The target is an ArpU family transcriptional regulator from Bacillus, or possibly one domain of it: MGAEQLSLLPAIDEKQVRNALIKELKVYRALKVKEENRKEQEANDATGLFPSLRNQEVLNELKVRQIERALENSLDEIEQDIIRMKYLTSRVVKDLEVCEELGLKKDRYYKLKKQATFNLSTALGII

The starting binder is an antibody Fv: VH: QITLKESGPTLVKPTQTLTLTCTVSGFSLTKHSVHWIRQPPGKALEWLGVILDDDDKRYNAAFMSRLTITKDNSKNQVVLTMNNMDPVDTATYYCARRAGIYFGLAYWGQGTLVTVSS VL: DIQMTQSPSSLSASVGDRVTITCKASQDGGYPVAWYQQKPGKAPKLLIYDIAFRQTGVPDRFSGSGYGTDFTFTISSLQPEDIATYFCQQYRIMLLTFGQGTKLEIK

Structure prediction before any mutation:
């Protein structure tokens, strides 16, 4: 009886969970931009400015709403700040820079980031 | 409904200590930070400081030596204390909360004007 | 550390005009910028967060843009109720920094 049988339910792969979450957060950021572009097109009578390969506005709005609810309600404010600075900005922000900006020691930062990633992934049903 | 309301004295003499209370409703102080901002008449907004959800605090360096922010989570109150008041400290004082995950202060109290004069 | 220099300090325009207000950050930290409207005797009202996103309930004529250190707030067609002072603000946990304001009047 090897260790493989003792793990019939696979252990959580933290890297896989983080990568799945980051992918969803990037989609969320794109959907927020899409919403602003749509409002601008409507204000200028310019709907259809770009071709649409999918028309899933209800599902997109639901995804935005659920991600925002999860960010607001599954994370403490400092955890929200970590996620936003790290994953919801237009530029790549290094972990050390986030630590310095938020006034966090390195060990505390990584603990909070891991906790935030896990809680957010749970709220979204990724795990 | 999220609300914040400032209360305290409207007149303070020079050198006295100002104590203002921000009473909040519709959210928990254990989940959200609260900021203090002031605005001298006809001038720009000045950020004073913040008390975080975990009771940690950040102060504007310009006020740090005479500024204290505390809170009582069970009373839904955030308290600003500013020592050694001077006529230049005459301003409208606000407490405010950010809009969830976004930067930017979406929820403001109505403000309270504090006049510092003899 | 970061200063937000807002221009112009005052502006007069006609109803229907396109109005543009700028803010310049003293350094590029990559921090988000917000824009507020403040009417006399009232608390500021958040209009734009994270450079370009409108707060819920804010009319489409209000918009924001920018990158690096240069940020712009635009009213596409000025309305009479838009008479106010407008402030930019850059958020950092350690320090929130407000621009000095732009007083907007209608001719």
């Amino acid at each position: 009886m090897g260790a493989e049988q003792l793990s019939l339910l696979p252990a959580i792969d933290e890297k896989q969970v983080r990568n799945a979450l980051i992918k969803e957060l990037k989609v969320y950021r794109a959907l927020k931009v899409k919403e602003e572009n749509r409002k601008e097109q409507e204000a200028n009578d310019a709907t259809g400015l770009f071709p649409s390969l999918r028309n899933q506005e209800v599902l997109n709005e639901l995804k935005v709403r659920q991600i925002e609810r999860a960010l607001e309600n599954s994370l403490d404010e400092i955890e929200q700040d970590i996620i936003r600075m790290k994953y919801l900005t237009s530029r790549v922000v290094k972990d050390l820079e986030v630590c310095e900006e938020l006034g966090l020691k390195k060990d505390r930062y990584y603990k909070l980031k891991k906790q935030a990633t896990f809680n957010l992934s749970t709220a979204l049903g990724i795990i | 409904q999220i609300t914040l309301k400032e209360s305290g004295p409207t007149l303070v003499k020079p050198t006295q200590t100002l104590t203002l209370t921000c009473t909040v409703s519709g959210f928990s102080l254990t989940k959200h930070s609260v900021h203090w901002i002031r605005q001298p008449p006809g001038k720009a907004l000045e950020w004073l400081g913040v008390i975080l959800d975990d009771d940690d605090k950040r102060y504007n360096a310009a006020f740090m030596s005479r500024l204290t922010i505390t809170k009582d989570n069970s009373k839904n109150q955030v308290v600003l204390t500013m020592n050694n008041m001077d006529p230049v400290d005459t301003a409208t004082y606000y407490c405010a909360r950010r809009a969830g995950i976004y930067f930017g202060l979406a929820y403001w109290g109505q403000g309270t004007l504090v006049t510092v004069s003899s | 550390d970061i200063q937000m220099t807002q221009s112009p300090s005052s502006l007069s325009a006609s109803v229907g005009d396109r109005v543009t207000i700028t803010c310049k950050a003293s350094q590029d930290g990559g921090y988000p910028v917000a824009w507020y409207q403040q009417k006399p005797g009232k608390a500021p009202k958040l209009l734009i967060y994270d450079i370009a996103f409108r707060q819920t309930g804010v009319p489409d004529r209000f918009s924001g843009s920018g990158y690096g250190t240069d940020f712009t707030f635009t009213i596409s067609s000025l309305q009479p109720e838009d008479i106010a002072t407008y402030f930019c603000q850059q958020y950092r946990i350690m320090l929130l920094t407000f621009g000095q304001g732009t007083k907007l009047e209608i001719k």

The site is mostly helical. The antibody's heavy chain (HC) faces an acidic stretch around target Asp76, Glu77 and Asp81, while its light chain (LC) reaches Lys32 and Glu36 in one patch and Glu101 and Leu102 in another. Binder residues carry HC or LC, and unprefixed residues belong to the target. Numbering runs sequentially along each chain, without an antibody scheme. All structures and binding changes here are computed, and none is confirmed by measurement.

Each step edits the working design, the best so far, and edits carry forward only when they improve on it.

## Step 1: LC 53 and 92

Problem: What is the expected binding outcome of LC F53E with LC R92Y?

Solution: Probably greatly diminished binding, so both edits are dropped. LC Phe53 lies against Lys32, Val33 and Glu36, and LC Arg92 forms a salt bridge with Glu101. The variant cannot be placed reliably on the target. Putting an acid beside Glu36 and removing a charge pair could each be costly.

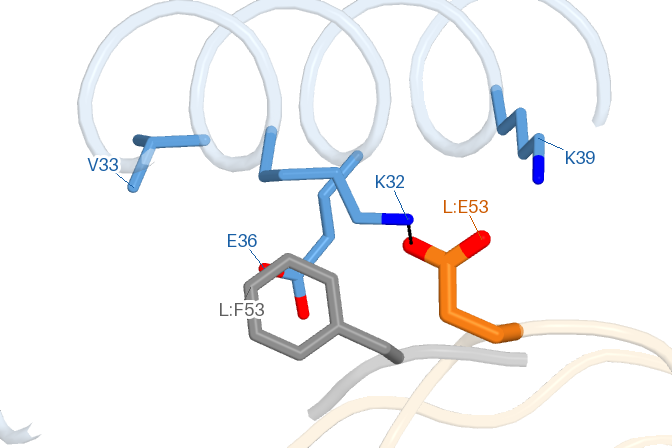
LC F53E beside Lys32, Val33 and Glu36, with the old side chain gray, the new one orange and target residues blue. Dashes in these pictures mark polar contacts in a single prediction; a bond that most other predictions lack is treated as absent in the text.

## Step 2: HC 53, 58 and 100

Problem: With HC D53R, R58S and G100Y, would the binder hold on more firmly?

Solution: No, far less firmly by prediction, and the starting design stays. HC Asp53 sits near the like-charged Asp76, so arginine looks attractive there. However, the edits also remove HC Arg58, which hydrogen-bonds to the Leu102 backbone, and add a ring where HC Gly100 grazes Glu72 and Gln80. No dependable complex emerges to show which matters.

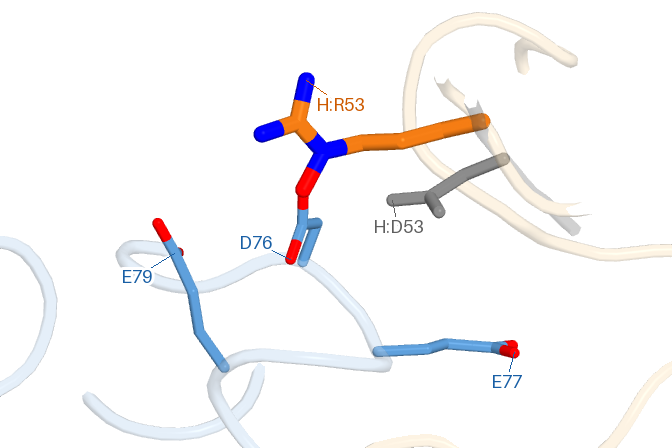
HC D53R near Asp76, Glu77 and Glu79.

## Step 3: HC 56 and 103

Problem: Is the variant with HC D56S and F103Y predicted to bind more strongly?

Solution: No, it appears comparable, and neither edit is kept. HC position 56 makes no lasting contact with either side chain. HC Tyr103 rests against Arg84 as phenylalanine does, suggesting that the hydroxyl adds little. Nearby, HC Ile101 gains a hydrogen bond to Glu72 while HC Tyr102 loses one to Glu68.

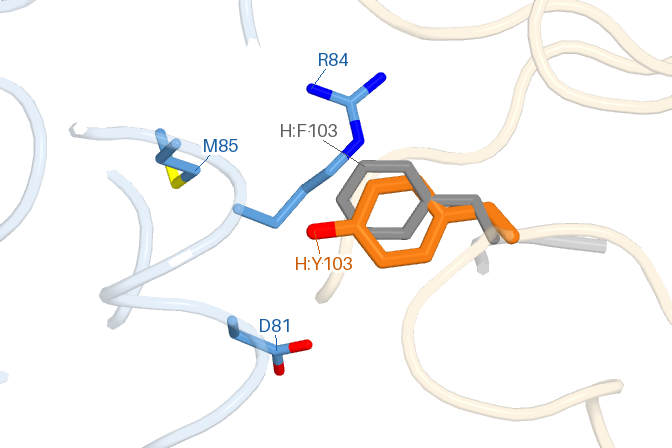
HC F103Y with Asp81, Arg84 and Met85.

## Step 4: HC 33, LC 29 and 31

Problem: What should we expect from HC S33A with LC G29L and Y31H?

Solution: Probably diminished binding, so the working design stands. HC Ala33 keeps its backbone hydrogen bond to Glu77 but lacks the hydroxyl that makes a second. LC Leu29 loses glycine's backbone bond to Arg91, whereas LC His31 preserves tyrosine's contacts with Glu101. The salt bridge from LC Arg54 to Glu36 also disappears. These polar losses may add up.

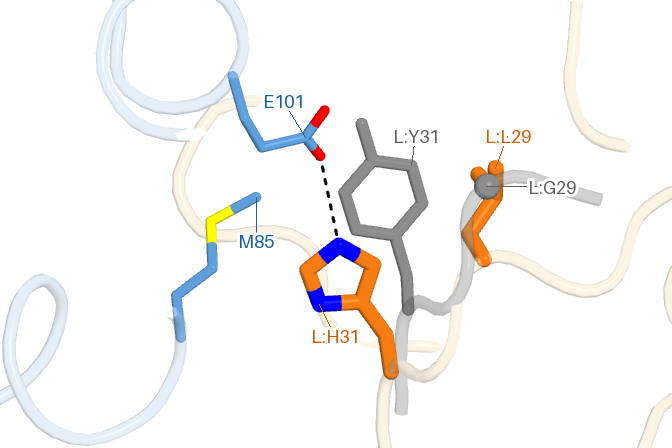
LC Y31H and G29L with Met85 and Glu101.

## Step 5: HC 33

Problem: Would HC S33Y give a firmer hold on the target?

Solution: Yes, the predicted hold is firmer, and the edit joins the working design. This CDR-H1 position retains its backbone bond to Glu77. The new ring lies against Glu77, Ile78 and Asp81, and the tyrosine hydrogen-bonds to Asp81 and the Ile78 backbone. As the only edit, it earns the credit, probably because it covers surface that serine cannot reach while still offering a hydroxyl.

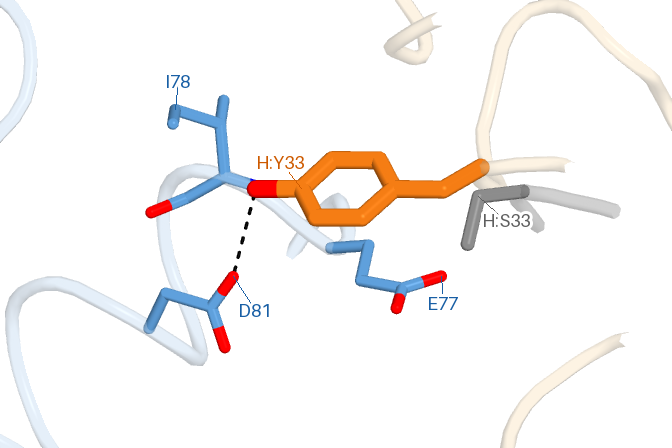
HC S33Y beside Glu77, Ile78 and Asp81.

## Step 6: HC 33 and 58, LC 50

Problem: Are HC Y33H and R58N with LC D50A predicted to strengthen binding?

Solution: No, binding appears much weaker, and the edits are discarded. They replace both the well-connected HC Tyr33 and HC Arg58, which now bonds to the backbones of Leu102 and Gly103. LC Asp50 has no stable partner at this stage. The shorter HC side chains may fall short of their partners, but the variant's placement is too uncertain to tell.

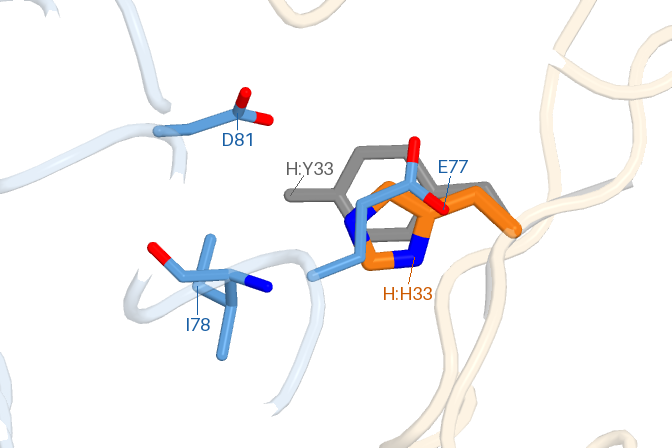
HC Y33H, laid onto the earlier design's pose, with Glu77, Ile78 and Asp81.

## Step 7: HC 53 and 100

Problem: What is the expected outcome of HC D53Y with G100R?

Solution: Probably weaker binding, so neither is retained. HC Tyr53 removes the like-charge pairing with Asp76, stays against Ile78 and hydrogen-bonds to Arg108, while HC Arg100 meets Glu72. This all sounds favorable, and the contacts do not readily explain the result. One possible cost is the lost bond from HC position 53 to the Ile78 backbone.

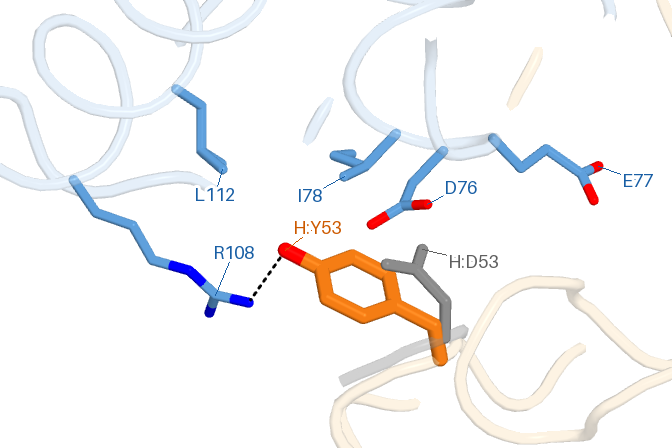
HC D53Y among Asp76, Ile78 and Arg108.

## Step 8: HC 33, 53 and 103

Problem: Given HC Y33S, D53N and F103Y, would the binder hold more firmly?

Solution: No, about as firmly in the prediction, so the working design is unchanged. HC Ser33 gives up the ring's contacts with Ile78 and Asp81. HC Asn53 keeps the Ile78 backbone bond and adds one to Asp76, and HC Tyr103 bonds to Arg84. Since serine alone is less favorable at HC 33, the other edits seem to compensate.

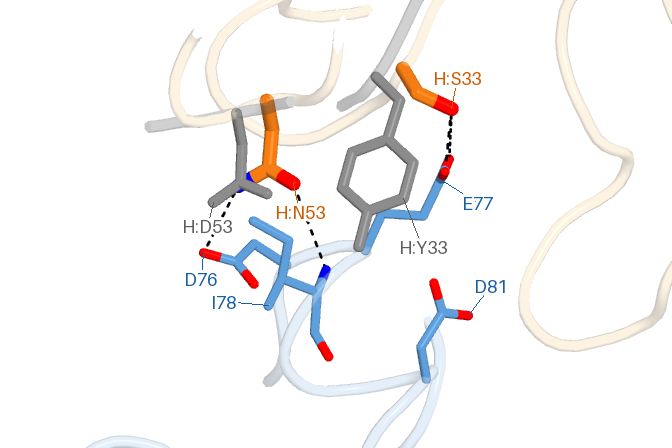
HC D53N and Y33S with Asp76, Glu77, Ile78 and Asp81.

## Step 9: HC 30, 53 and 98

Problem: Is stronger binding predicted for HC T30R, D53W and R98K?

Solution: No, it appears weaker, and the set is dropped. HC Arg30 finds no consistent partner. HC Trp53 lies against Ile78 and Arg108 but loses the Ile78 backbone bond. In CDR-H3, HC Arg98 bridges both Glu77 and Asp81 and bonds to Gln80, whereas lysine keeps only Glu77. Arginine's broad guanidinium group plausibly serves several partners better than a single amine does.

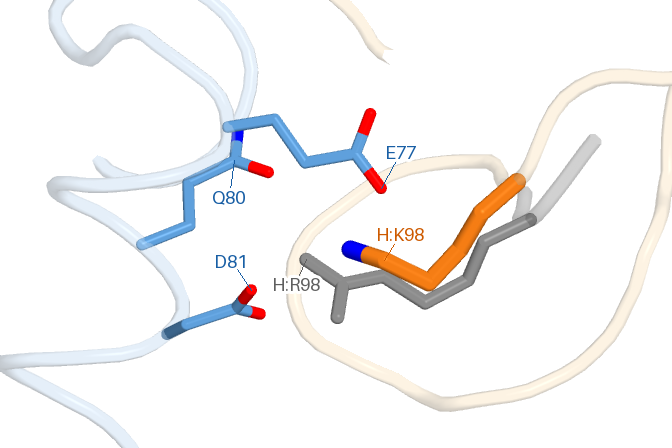
HC R98K with Glu77, Gln80 and Asp81.

## Step 10: HC 58

Problem: What effect on binding is expected from HC R58Y?

Solution: Probably a large loss, so arginine stays. Tyrosine still hydrogen-bonds to the Leu102 and Gly103 backbones, although it no longer nestles against Gly103, and HC Tyr102 trades its Glu68 contacts for one with Tyr28. These shifts hardly explain so large a drop. Arginine's charge or flexibility may matter on this acid-rich site.

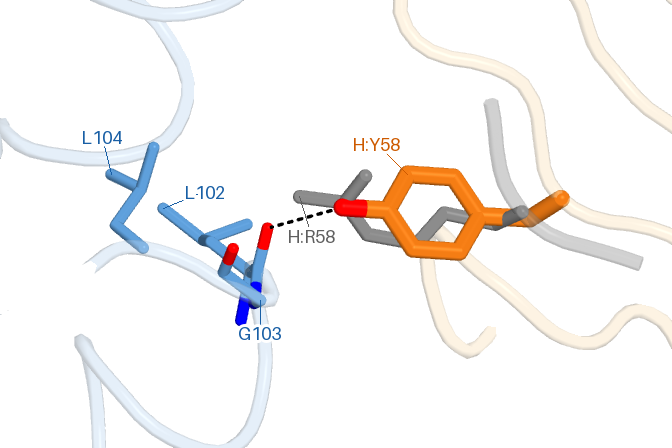
HC R58Y beside Leu102, Gly103 and Leu104.

## Step 11: HC 99 and LC 93

Problem: Would HC A99N with LC I93P tighten the binder's hold?

Solution: Yes, the modelled hold is firmer, and both edits carry forward. HC position 99 has no persistent target contact before or after. LC Pro93 keeps isoleucine's contacts with Asp81 and Leu102 but loses Met85, while HC Ile101 gains contact with Glu68 and Glu72. The benefit may come from loop shape, since proline restricts the backbone, but neither edit is tested alone.

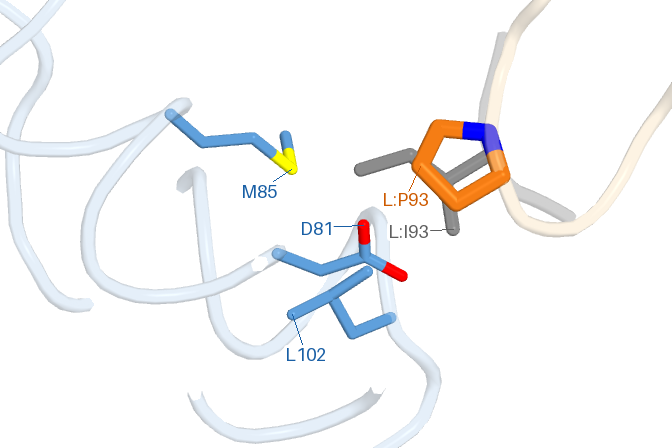
LC I93P with Asp81, Met85 and Leu102.

## Step 12: HC 33 and LC 52

Problem: Is the variant with HC Y33N and LC A52S predicted to bind more strongly?

Solution: No, it appears to bind more weakly and is set aside. HC Asn33 engages Glu77 but reaches neither Ile78 nor Asp81, and HC Asp53 also lets go of Ile78. LC Ser52 only brushes Glu36, where alanine sits snugly. Asparagine's resemblance to the original serine suggests again that HC 33 benefits from a large ring.

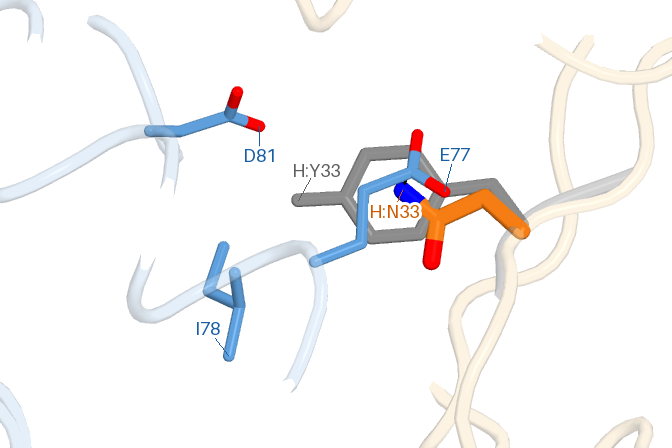
HC Y33N near Glu77, Ile78 and Asp81.

## Step 13: HC 31, LC 52 and 94

Problem: What is the expected outcome of HC K31D with LC A52S and M94N?

Solution: Probably much poorer binding, and none is kept. HC Lys31 bonds to Glu77 backbone to backbone, LC Ala52 touches Glu36, and LC Met94 lies against Leu102. Without a trustworthy structure for the variant, we can only infer that an acid near Glu77 and a polar amide beside leucine are poor matches.

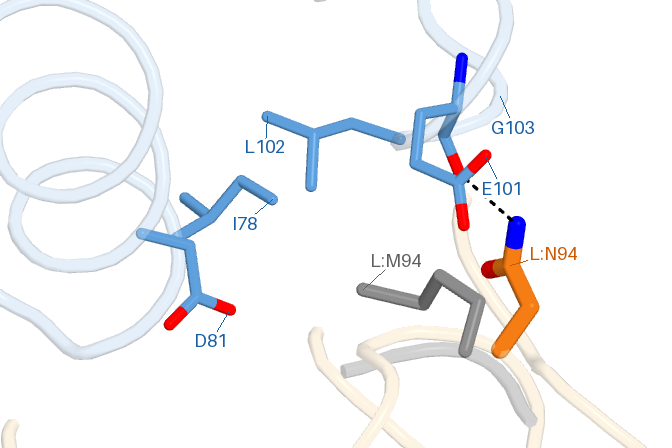
LC M94N with Ile78, Asp81 and Leu102.

## Step 14: HC 58 and 98, LC 50

Problem: With HC R58W and R98L plus LC D50N, would the hold be firmer?

Solution: No, it is predicted to be far looser, so the working design remains. No convincing complex is found. Leucine cannot reproduce the salt bridges of HC Arg98, and asparagine cannot supply the one LC Asp50 now makes with Arg84. Step 10 also shows HC Arg58 tolerating an aromatic replacement poorly. Any of the three could contribute.

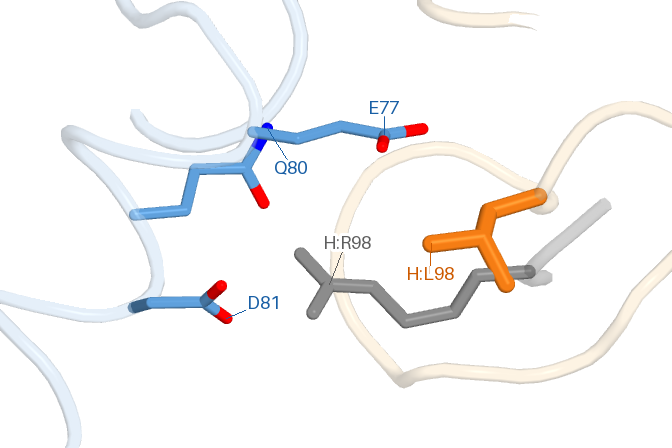
HC R98L beside Glu77, Gln80 and Asp81.

## Step 15: LC 50 and 93

Problem: Are LC D50Y and P93I predicted to strengthen binding?

Solution: No, binding appears far weaker, and both are rejected. The variant's position on the target is unresolved. Isoleucine replaces proline beside Asp81 and Leu102, but earlier designs accommodate it. Suspicion therefore leans toward LC Tyr50, which puts a bulky neutral ring in place of the acid paired with Arg84.

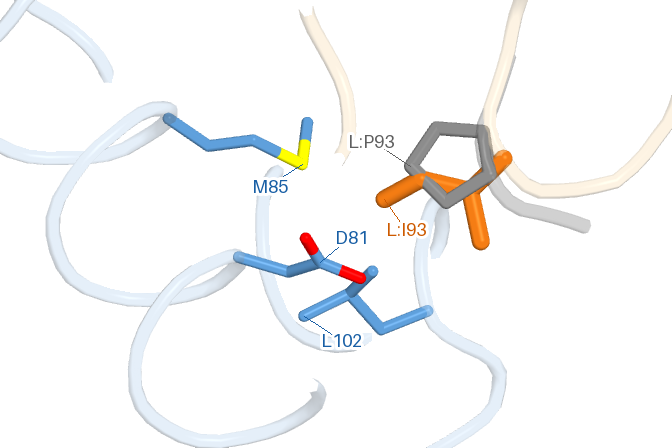
LC P93I near Asp81, Met85 and Leu102.

## Step 16: HC 31, 53 and 103

Problem: What should we expect from HC K31R, D53N and F103P?

Solution: Probably improved binding, and all three enter the working design. HC Arg31 keeps its backbone bond with Glu77 and adds hydrogen bonds to the backbones of Glu72, Asn73 and Leu75. HC Asn53 replaces likely repulsion from Asp76 with a hydrogen bond and retains its bond to Ile78. HC Pro103 largely gives up contact with Arg84, which HC Ile101 now lies against. The new polar bonds plausibly drive the gain, though no edit is isolated.

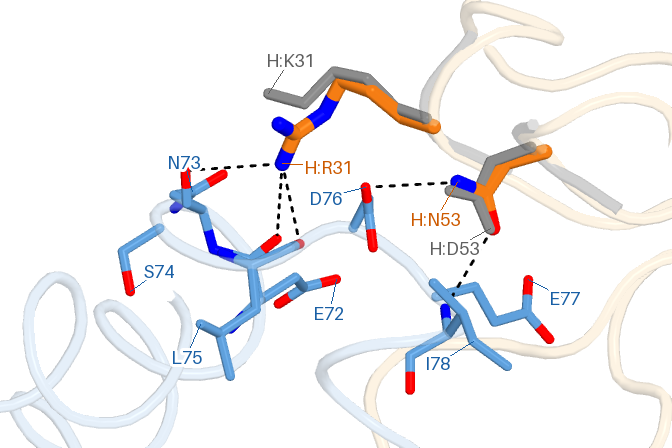
HC K31R and D53N along the target stretch from Glu72 to Ile78.

## The resulting design

The best design overall carries HC K31R, S33Y, D53N, A99N and F103P with LC I93P, and is predicted to bind far better than the start: VH: QITLKESGPTLVKPTQTLTLTCTVSGFSLTRHYVHWIRQPPGKALEWLGVILNDDDKRYNAAFMSRLTITKDNSKNQVVLTMNNMDPVDTATYYCARRNGIYPGLAYWGQGTLVTVSS VL: DIQMTQSPSSLSASVGDRVTITCKASQDGGYPVAWYQQKPGKAPKLLIYDIAFRQTGVPDRFSGSGYGTDFTFTISSLQPEDIATYFCQQYRPMLLTFGQGTKLEIK

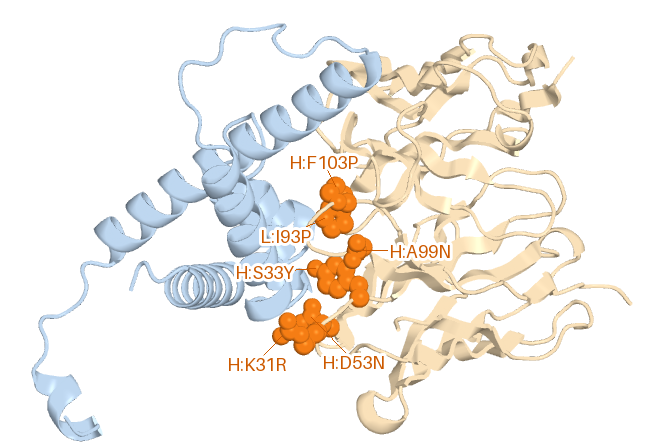
The final complex, with the target pale blue, the binder pale orange and side chains that differ from the start as orange spheres.

What, then, does this target want? Along Glu72 to Asp81, the predictions favor hydrogen-bond donors: tyrosine at HC 33, which also covers Ile78, arginine at HC 31 and HC 98, and a small neutral amide at HC 53. Around Glu101 to Gly103, they favor arginine at HC 58 and LC 92, with nonpolar LC Pro93 and LC Met94 against Leu102. The favored design also keeps LC Phe53 against Lys32 and Glu36, and an acid at LC 50.

The predictions argue against replacing the interface arginines, shrinking HC Tyr33, putting bulky residues at HC 53 or adding acids beside the target's own. The evidence is clearest for HC Tyr33 and HC Arg58, each tested by a single edit, while the other preferences are inferred from edits made together.